# A nanobody interface with THEM4

The target is acyl-coenzyme A thioesterase THEM4: MSQQRFKLKVEDDDFCFVCGDKNESGIHADFTVNDDNTATTKLVIPSRFQGWKGIVHGGIISTLLDEVSIYACRKITLKGVTAEMNVKFKKSVPTGKEITLQSKVIEIKRKLIFVHADLLIDGEVYATAETKVFNLE

The starting nanobody, numbered sequentially along its chain, is: QVKLQESGGGLVQPGGSLRLSCASSVPLSSLDVLGWYRQAPGKQRELVAGITFAGVTNYADSVKGRFTISRDDAKNTVFLQMNSLTTEDTAVYYCNAERRRWLGADEYWGQGTQVTVSS

All structures and outcomes here come from a computational model, so they are plausible predictions that no measurement has confirmed.

## The binder loops around target H116

The first design combines S30N and R100L. In the starting nanobody, which is the current lead, S30 of CDR1 grazes target K104. R100 of CDR3 lies against target H116, hydrogen-bonds to it and forms a salt bridge with target D118.

The design ranks far lower. The model finds no reliable placement for it, so its new contacts are unknown. Leucine may be too short to cover the histidine ring well, though S30N could also be responsible.

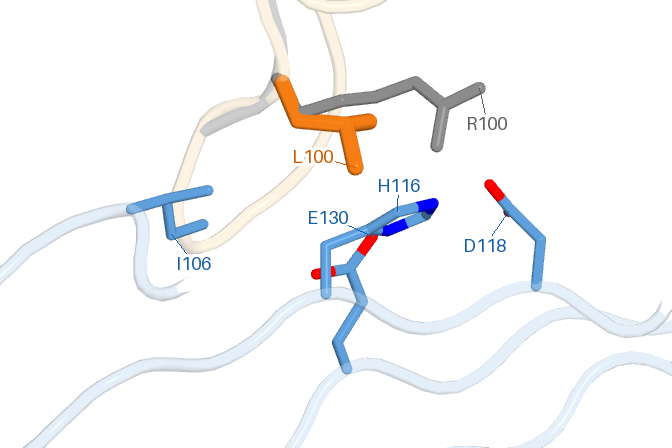
R100L near target I106, H116 and D118, overlaid on the lead's pose, with the old side chain gray, the new one orange and target residues blue. Throughout, dashed lines are the polar contacts of just the one model drawn; the discussion ignores those that don't recur across predictions.

The next design makes V56Y, T57S, N58D and R100G. In CDR2, V56 rests on target L120, T57 brushes target D122 and G123, and N58 sits against that same glycine. R100 is the contact with target H116 and D118.

Binding is predicted to be severely impaired, and the binder's position becomes uncertain. Glycine leaves no side chain to meet H116, while the new aspartate might be repelled by target D122.

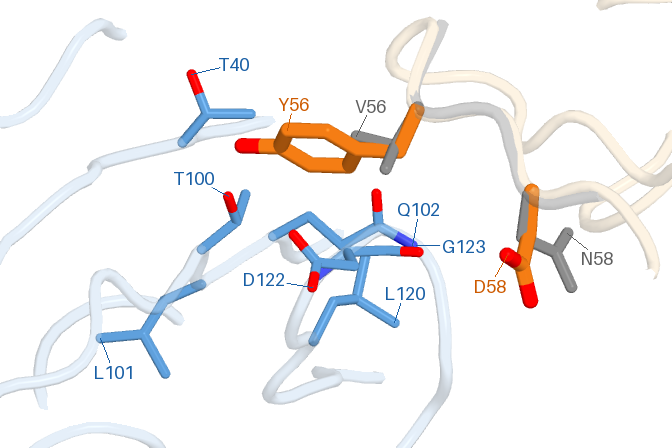
N58D and V56Y beside target L120, D122 and G123, overlaid on the lead's pose.

D32E, F53W, R101Y and W102Y come next. Binder D32 pairs with target K104, and F53 lies across target T38, Q102, S103 and K104. Binder R101 only skims target I106 and E130, whereas W102 covers target E84, F114, E130, T131 and K132.

The set is predicted to destabilize the complex greatly, leaving no dependable pose. Similar side chains are not always interchangeable: tyrosine offers less surface than tryptophan at 102, and tryptophan needs more room than phenylalanine at 53. Either mismatch could contribute.

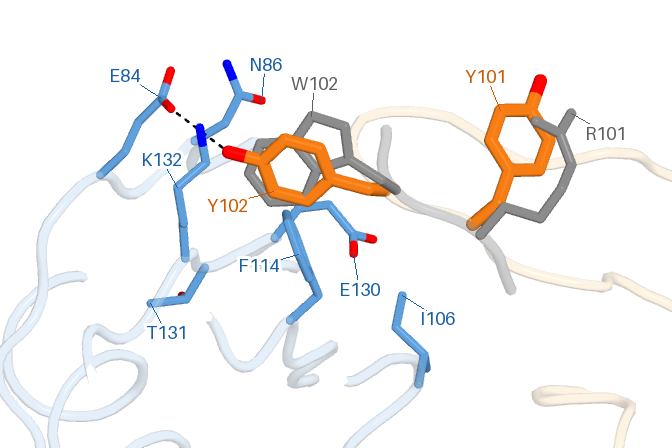
W102Y and R101Y with target E84, F114, E130 and K132.

## The target strand from Q102 to K104

Another design pairs L31V with F53K. Binder L31 has only a glancing contact with target K104, while the ring of F53 spans target T38 and the Q102 to K104 stretch.

This pair ranks far below the current lead and cannot be placed with confidence. F53K is the likelier cause, since it trades a flat hydrophobic ring for a flexible, positive side chain close to target K104. The valine is not tested alone, however.

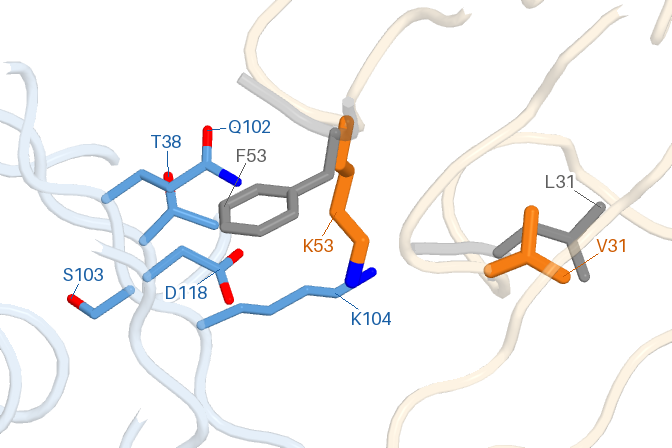
F53K and L31V near target T38, Q102 and K104, overlaid on the lead's pose.

## CDR3 beside target E130, with the other loops

R101N and L103F both fall in CDR3. The arginine lightly touches target I106 and E130, and the leucine nestles against target N86 and E130.

A large loss of binding is predicted, with no trustworthy geometry to inspect. Phenylalanine may be too bulky for the leucine's place, and R101N removes a positive charge that could complement the acidic E130 even without close contact.

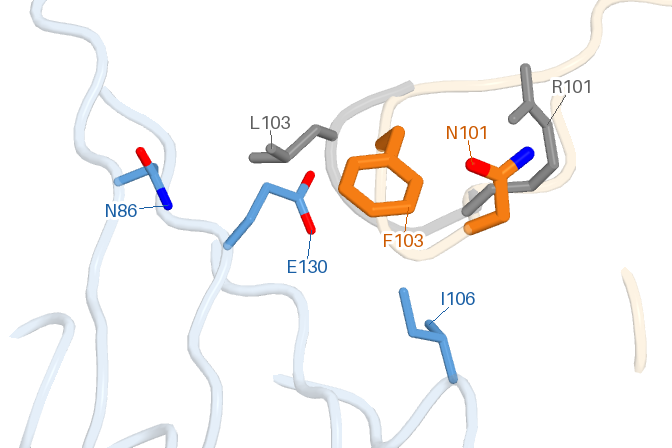
L103F and R101N by target N86, I106 and E130, overlaid on the lead's pose.

The following design carries L31D, F53Y, V56S and T57N. Binder L31 and T57 are at the fringe, near target K104 and D122 respectively. F53 covers the target's Q102 to K104 stretch, and V56 meets target L120.

It ranks much lower, and its pose is unresolved. Every substitution here adds polarity. A plausible cost is that serine gives L120 little hydrophobic surface, while the tyrosine hydroxyl may be buried without a hydrogen-bonding partner.

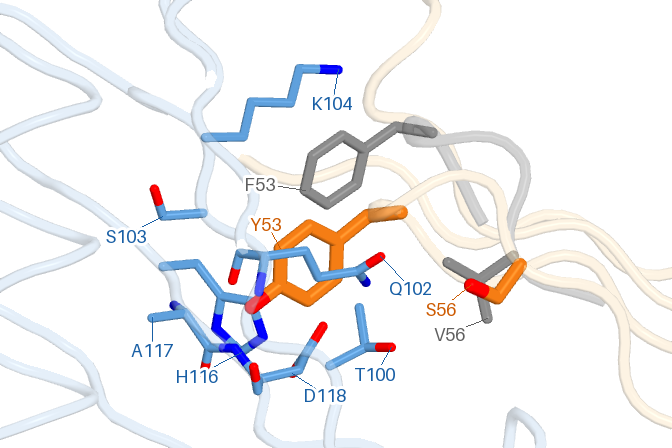
F53Y and V56S near target Q102, S103 and K104, overlaid on the lead's pose.

S29R, A54V, R100Y and L103T involve all three loops. The backbone of binder S29 hydrogen-bonds to target K104, and A54 touches target Q102. R100 engages target H116 and D118, and L103 leans on target N86 and E130.

The model predicts a strongly destabilized complex and settles on no arrangement. Arginine at 29 could be repelled by K104, and threonine at 103 has less reach than leucine. A joint result like this says little about any one substitution.

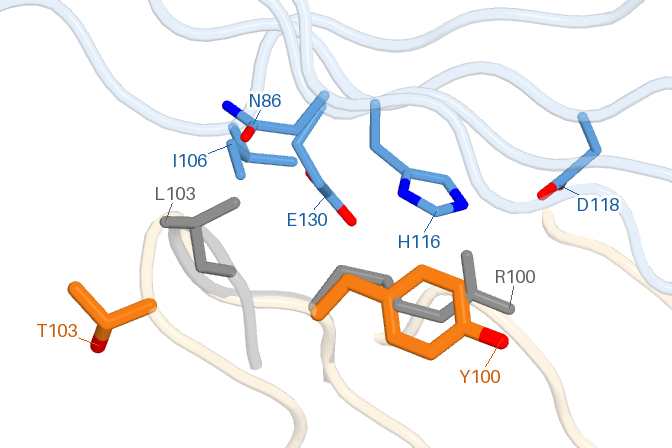
R100Y and L103T around target N86, H116, D118 and E130, overlaid on the lead's pose.

Next are L31E, D32E, V56W and R100D. Binder L31 borders target K104, with which D32 makes its salt bridge. V56 contacts target L120, and R100 pairs with target D118.

The combination is predicted to impair binding heavily, and no credible pose emerges. Aspartate at 100 would bring a negative charge toward D118, a likely source of repulsion. Tryptophan may also overfill the space that valine occupies.

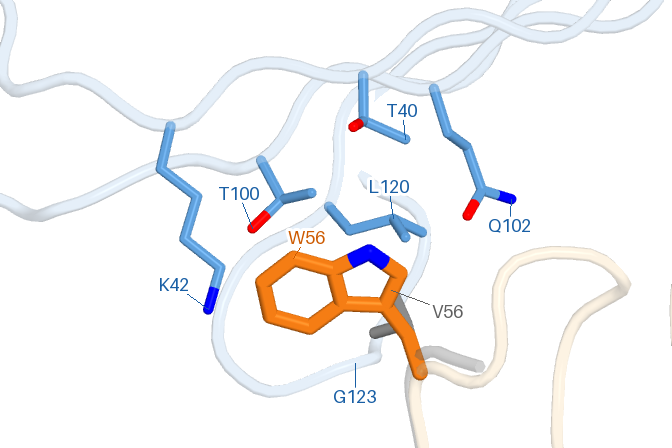
V56W near target T40, Q102 and L120, overlaid on the lead's pose.

L31S, F53Y, R100T and L103I are tried together. The original binder residues lie, in that order, at the edge of target K104, over target Q102 to K104, against target H116 and D118, and on target N86 and E130.

The current lead outranks this design by a wide margin, and the new interface is undefined. Threonine and isoleucine both branch next to the backbone, which might alter the shape of CDR3. Threonine may also fall short of H116.

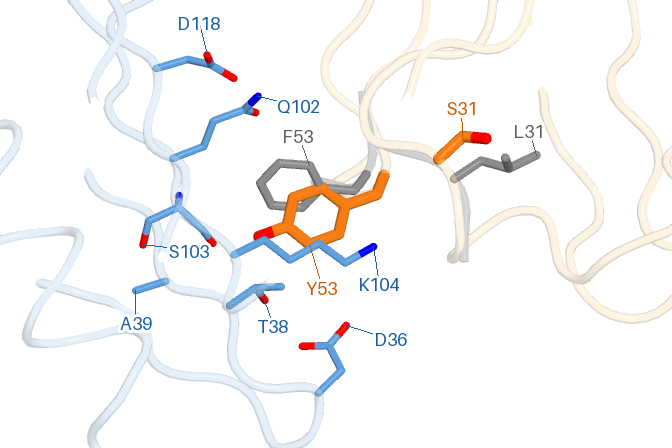
F53Y and L31S near target T38, Q102 and K104, overlaid on the lead's pose.

## The surfaces at target K104 and F114

A further design introduces D32W, T57K, R100Y and W102N. Binder D32 supplies the charge partner for target K104, and T57 lies just within reach of target D122 and G123. R100 meets target H116 and D118, while W102 spreads over the target patch around F114.

Predicted stability drops sharply, and the placement is unreliable. D32W cannot keep the salt bridge, and asparagine cannot match the broad face of tryptophan. These losses could mask whatever the other substitutions do.

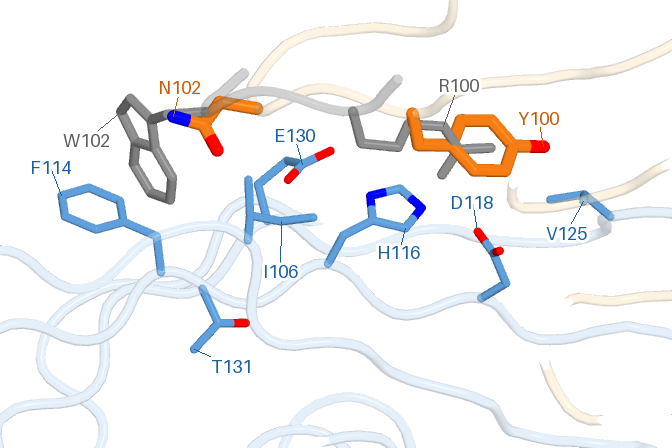
W102N and R100Y with target F114, H116, D118 and E130.

D32K, A54Y, R100K and W102R follow. They replace the binder's partners for target K104, for target Q102, for target H116 and D118, and for the target's F114 patch, respectively.

This design also ranks far lower, without a convincing pose. Reversing the charge at 32 probably turns attraction to K104 into repulsion. Arginine at 102 might suit the nearby target glutamates, but it gives up the aromatic surface that lies against F114.

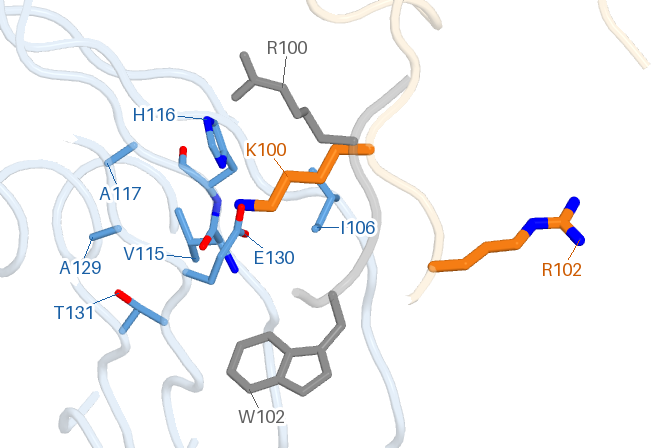
W102R and R100K near target I106, H116 and E130, overlaid on the lead's pose.

The next set is S29E, D32G, F53L and L103M. Binder S29 and D32 both hold target K104, through a backbone hydrogen bond and a salt bridge. F53 lies on the same target strand, and L103 on target N86 and E130.

The prediction is for greatly impaired binding, with the contacts undetermined. A glutamate at 29 may be badly placed to stand in for D32, and the smaller leucine at 53 could weaken the hold on that strand further.

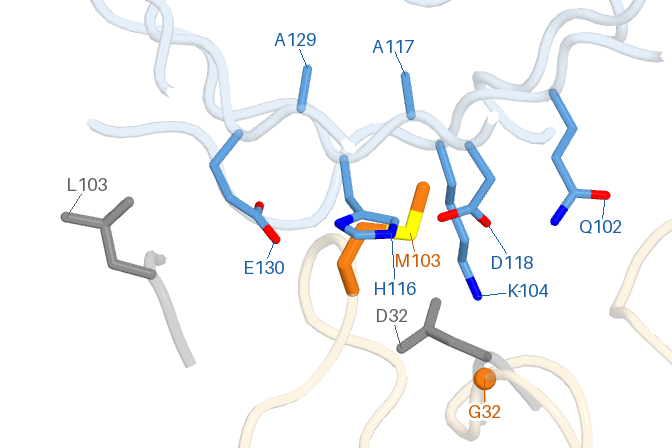
L103M and D32G near target K104, D118 and E130, overlaid on the lead's pose.

## CDR2 around target T38, Q102 and L120

S29R, L31G, A54L and T57A leave CDR3 untouched. Binder S29 bonds to target K104 through its backbone, and L31 grazes that lysine. A54 rests on target Q102, and T57 skirts target D122 and G123.

The design falls far down the ranking and yields no firm pose. The trouble may lie in CDR1, where arginine adds positive charge near K104 and glycine could loosen the loop that presents D32. The effect of A54L cannot be separated out.

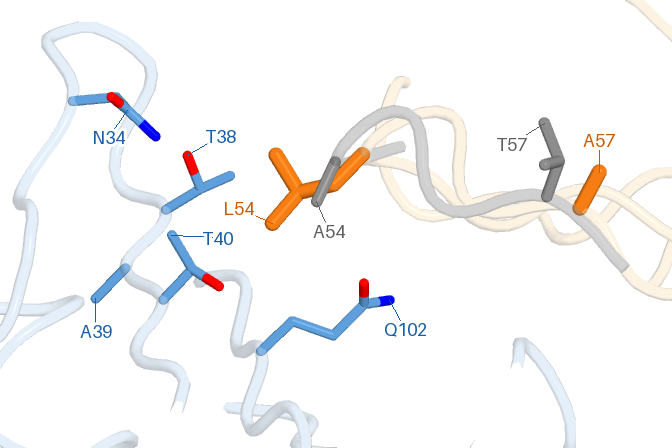
A54L and T57A with target T38, T40 and Q102.

F53L, A54P, V56I and T57S all lie in CDR2. Binder F53 and A54 share target Q102, with F53 extending to target T38, S103 and K104. V56 touches target L120, and T57 is on the margin by target G123.

Together they are predicted to destabilize the complex severely, and the model cannot position the binder reliably. Proline restricts the backbone and removes its NH group, so it may distort the turn just beside the lost aromatic ring.

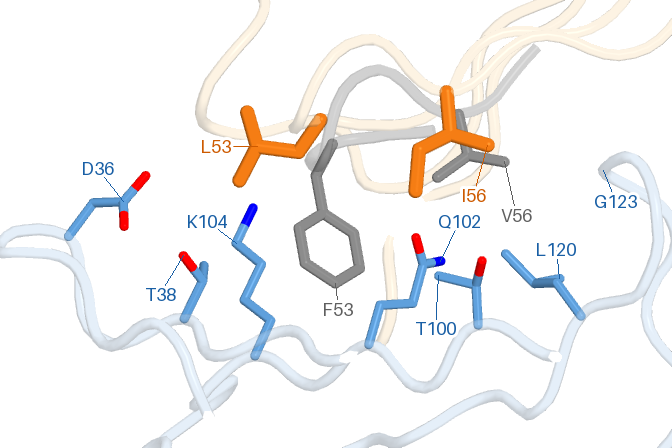
F53L and V56I near target T38, Q102, K104 and L120, overlaid on the lead's pose.

A smaller design makes only F53L and V56M, changing the ring over target Q102 to K104 and the valine against target L120.

It ranks far lower, again with an uncertain pose, so the starting nanobody remains the current lead. Both replacements are hydrophobic, which suggests that shape matters as well. Leucine lacks a flat face and methionine is longer and more flexible than valine, but either could be at fault.

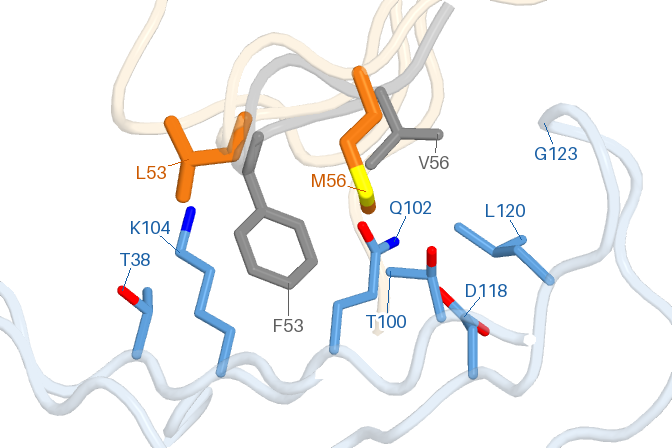
V56M and F53L near target Q102, K104 and L120, overlaid on the lead's pose.

The next design joins A54L with R100K. Binder A54 contacts only target Q102, while R100 has its hydrogen bond and packing with target H116 and its salt bridge with target D118.

The pair is predicted to improve binding, and both substitutions pass into the current lead. L54 keeps Q102 and also reaches target T38 and T40, whose methyl groups suit a hydrophobic partner. K100 lies along target I106 and H116, without the hydrogen bond or the salt bridge, so those polar contacts appear dispensable.

Added packing is a likely explanation, although neither substitution is isolated. Each has already appeared in a much lower-ranking design, which shows how strongly an outcome depends on the accompanying changes.

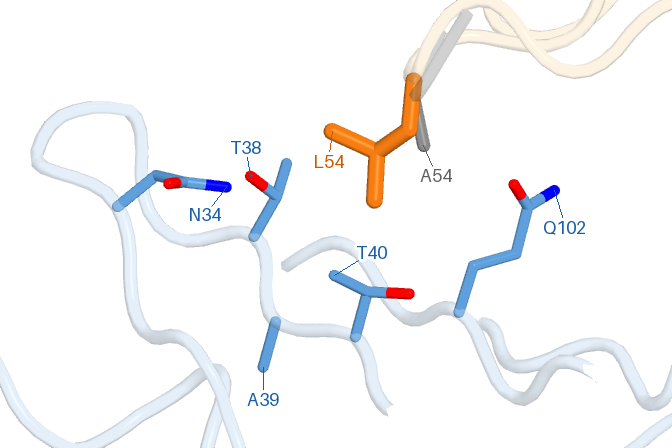
A54L with target N34, T38, A39, T40 and Q102.

## The target's I106 and H116 surface and its surroundings

V33A, N58G, E98K and K100Y are made on this new lead. Binder V33 and E98 have no persistent contact with the target. N58 sits against target G123, and K100 against target I106 and H116.

This design ranks far higher and becomes the current lead with all of its substitutions. Y100 meets the same I106 and H116, where a rigid ring may fit better than a flexible lysine. G58 only brushes target D122 and G123, and A33 and K98 still make no lasting contact. Elsewhere, binder T52 gains packing against target L120, and binder S29 loses its backbone hydrogen bond to target K104.

These modest contact changes do not fully explain so large a gain. Tyrosine at 100 also occurs in low-ranking designs, so it cannot take sole credit, and the other substitutions may help by adjusting the loops.

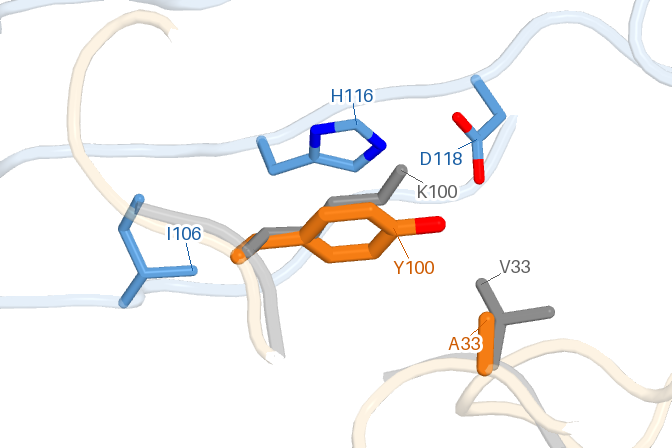
K100Y and V33A with target I106, H116 and D118.

## What the THEM4 surface asks of a binder

The best design overall carries V33A, A54L, N58G, E98K and R100Y relative to the start. It ranks far above the starting nanobody and has a confidently modelled interface.

Its sequence is: QVKLQESGGGLVQPGGSLRLSCASSVPLSSLDALGWYRQAPGKQRELVAGITFLGVTGYADSVKGRFTISRDDAKNTVFLQMNSLTTEDTAVYYCNAKRYRWLGADEYWGQGTQVTVSS

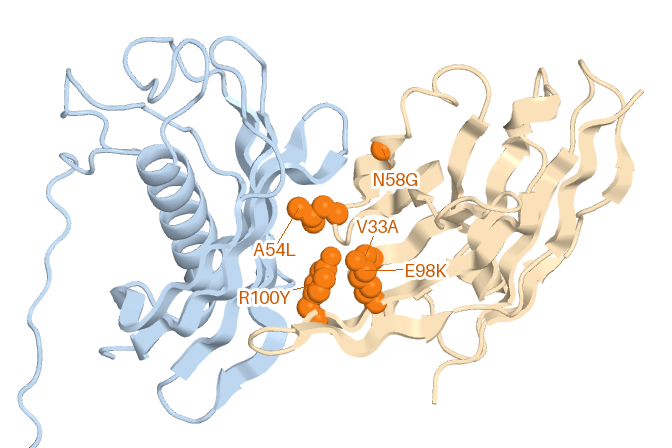
The whole final complex, with the target pale blue, the binder pale orange and side chains that differ from the start as orange spheres.

The predictions favor broad packing across the target's strands, supported by a few polar contacts. In CDR1, an aspartate at 32 pairs with target K104. In CDR2, T52 hydrogen-bonds to target Q102, and a phenylalanine at 53 covers target T38 and Q102 to K104. A leucine at 54 reaches target T38 and T40, now without its Q102 contact, and a compact valine at 56 joins T52 on target L120.

In CDR3, the predictions favor a long or aromatic side chain at 100 over target I106 and H116, with no need for a salt bridge to target D118. They also favor tryptophan at 102 on the target's F114 patch and leucine at 103 against target N86 and E130.

Every design that replaces binder D32, F53, V56, W102 or L103 ranks far lower, although always with other substitutions present, so these are best kept. Short or acidic residues at 100 and added positive charge facing target K104 also look unfavorable. Binder framework residue D61 sits close to the like-charged target E124, a possible repulsion that remains untested.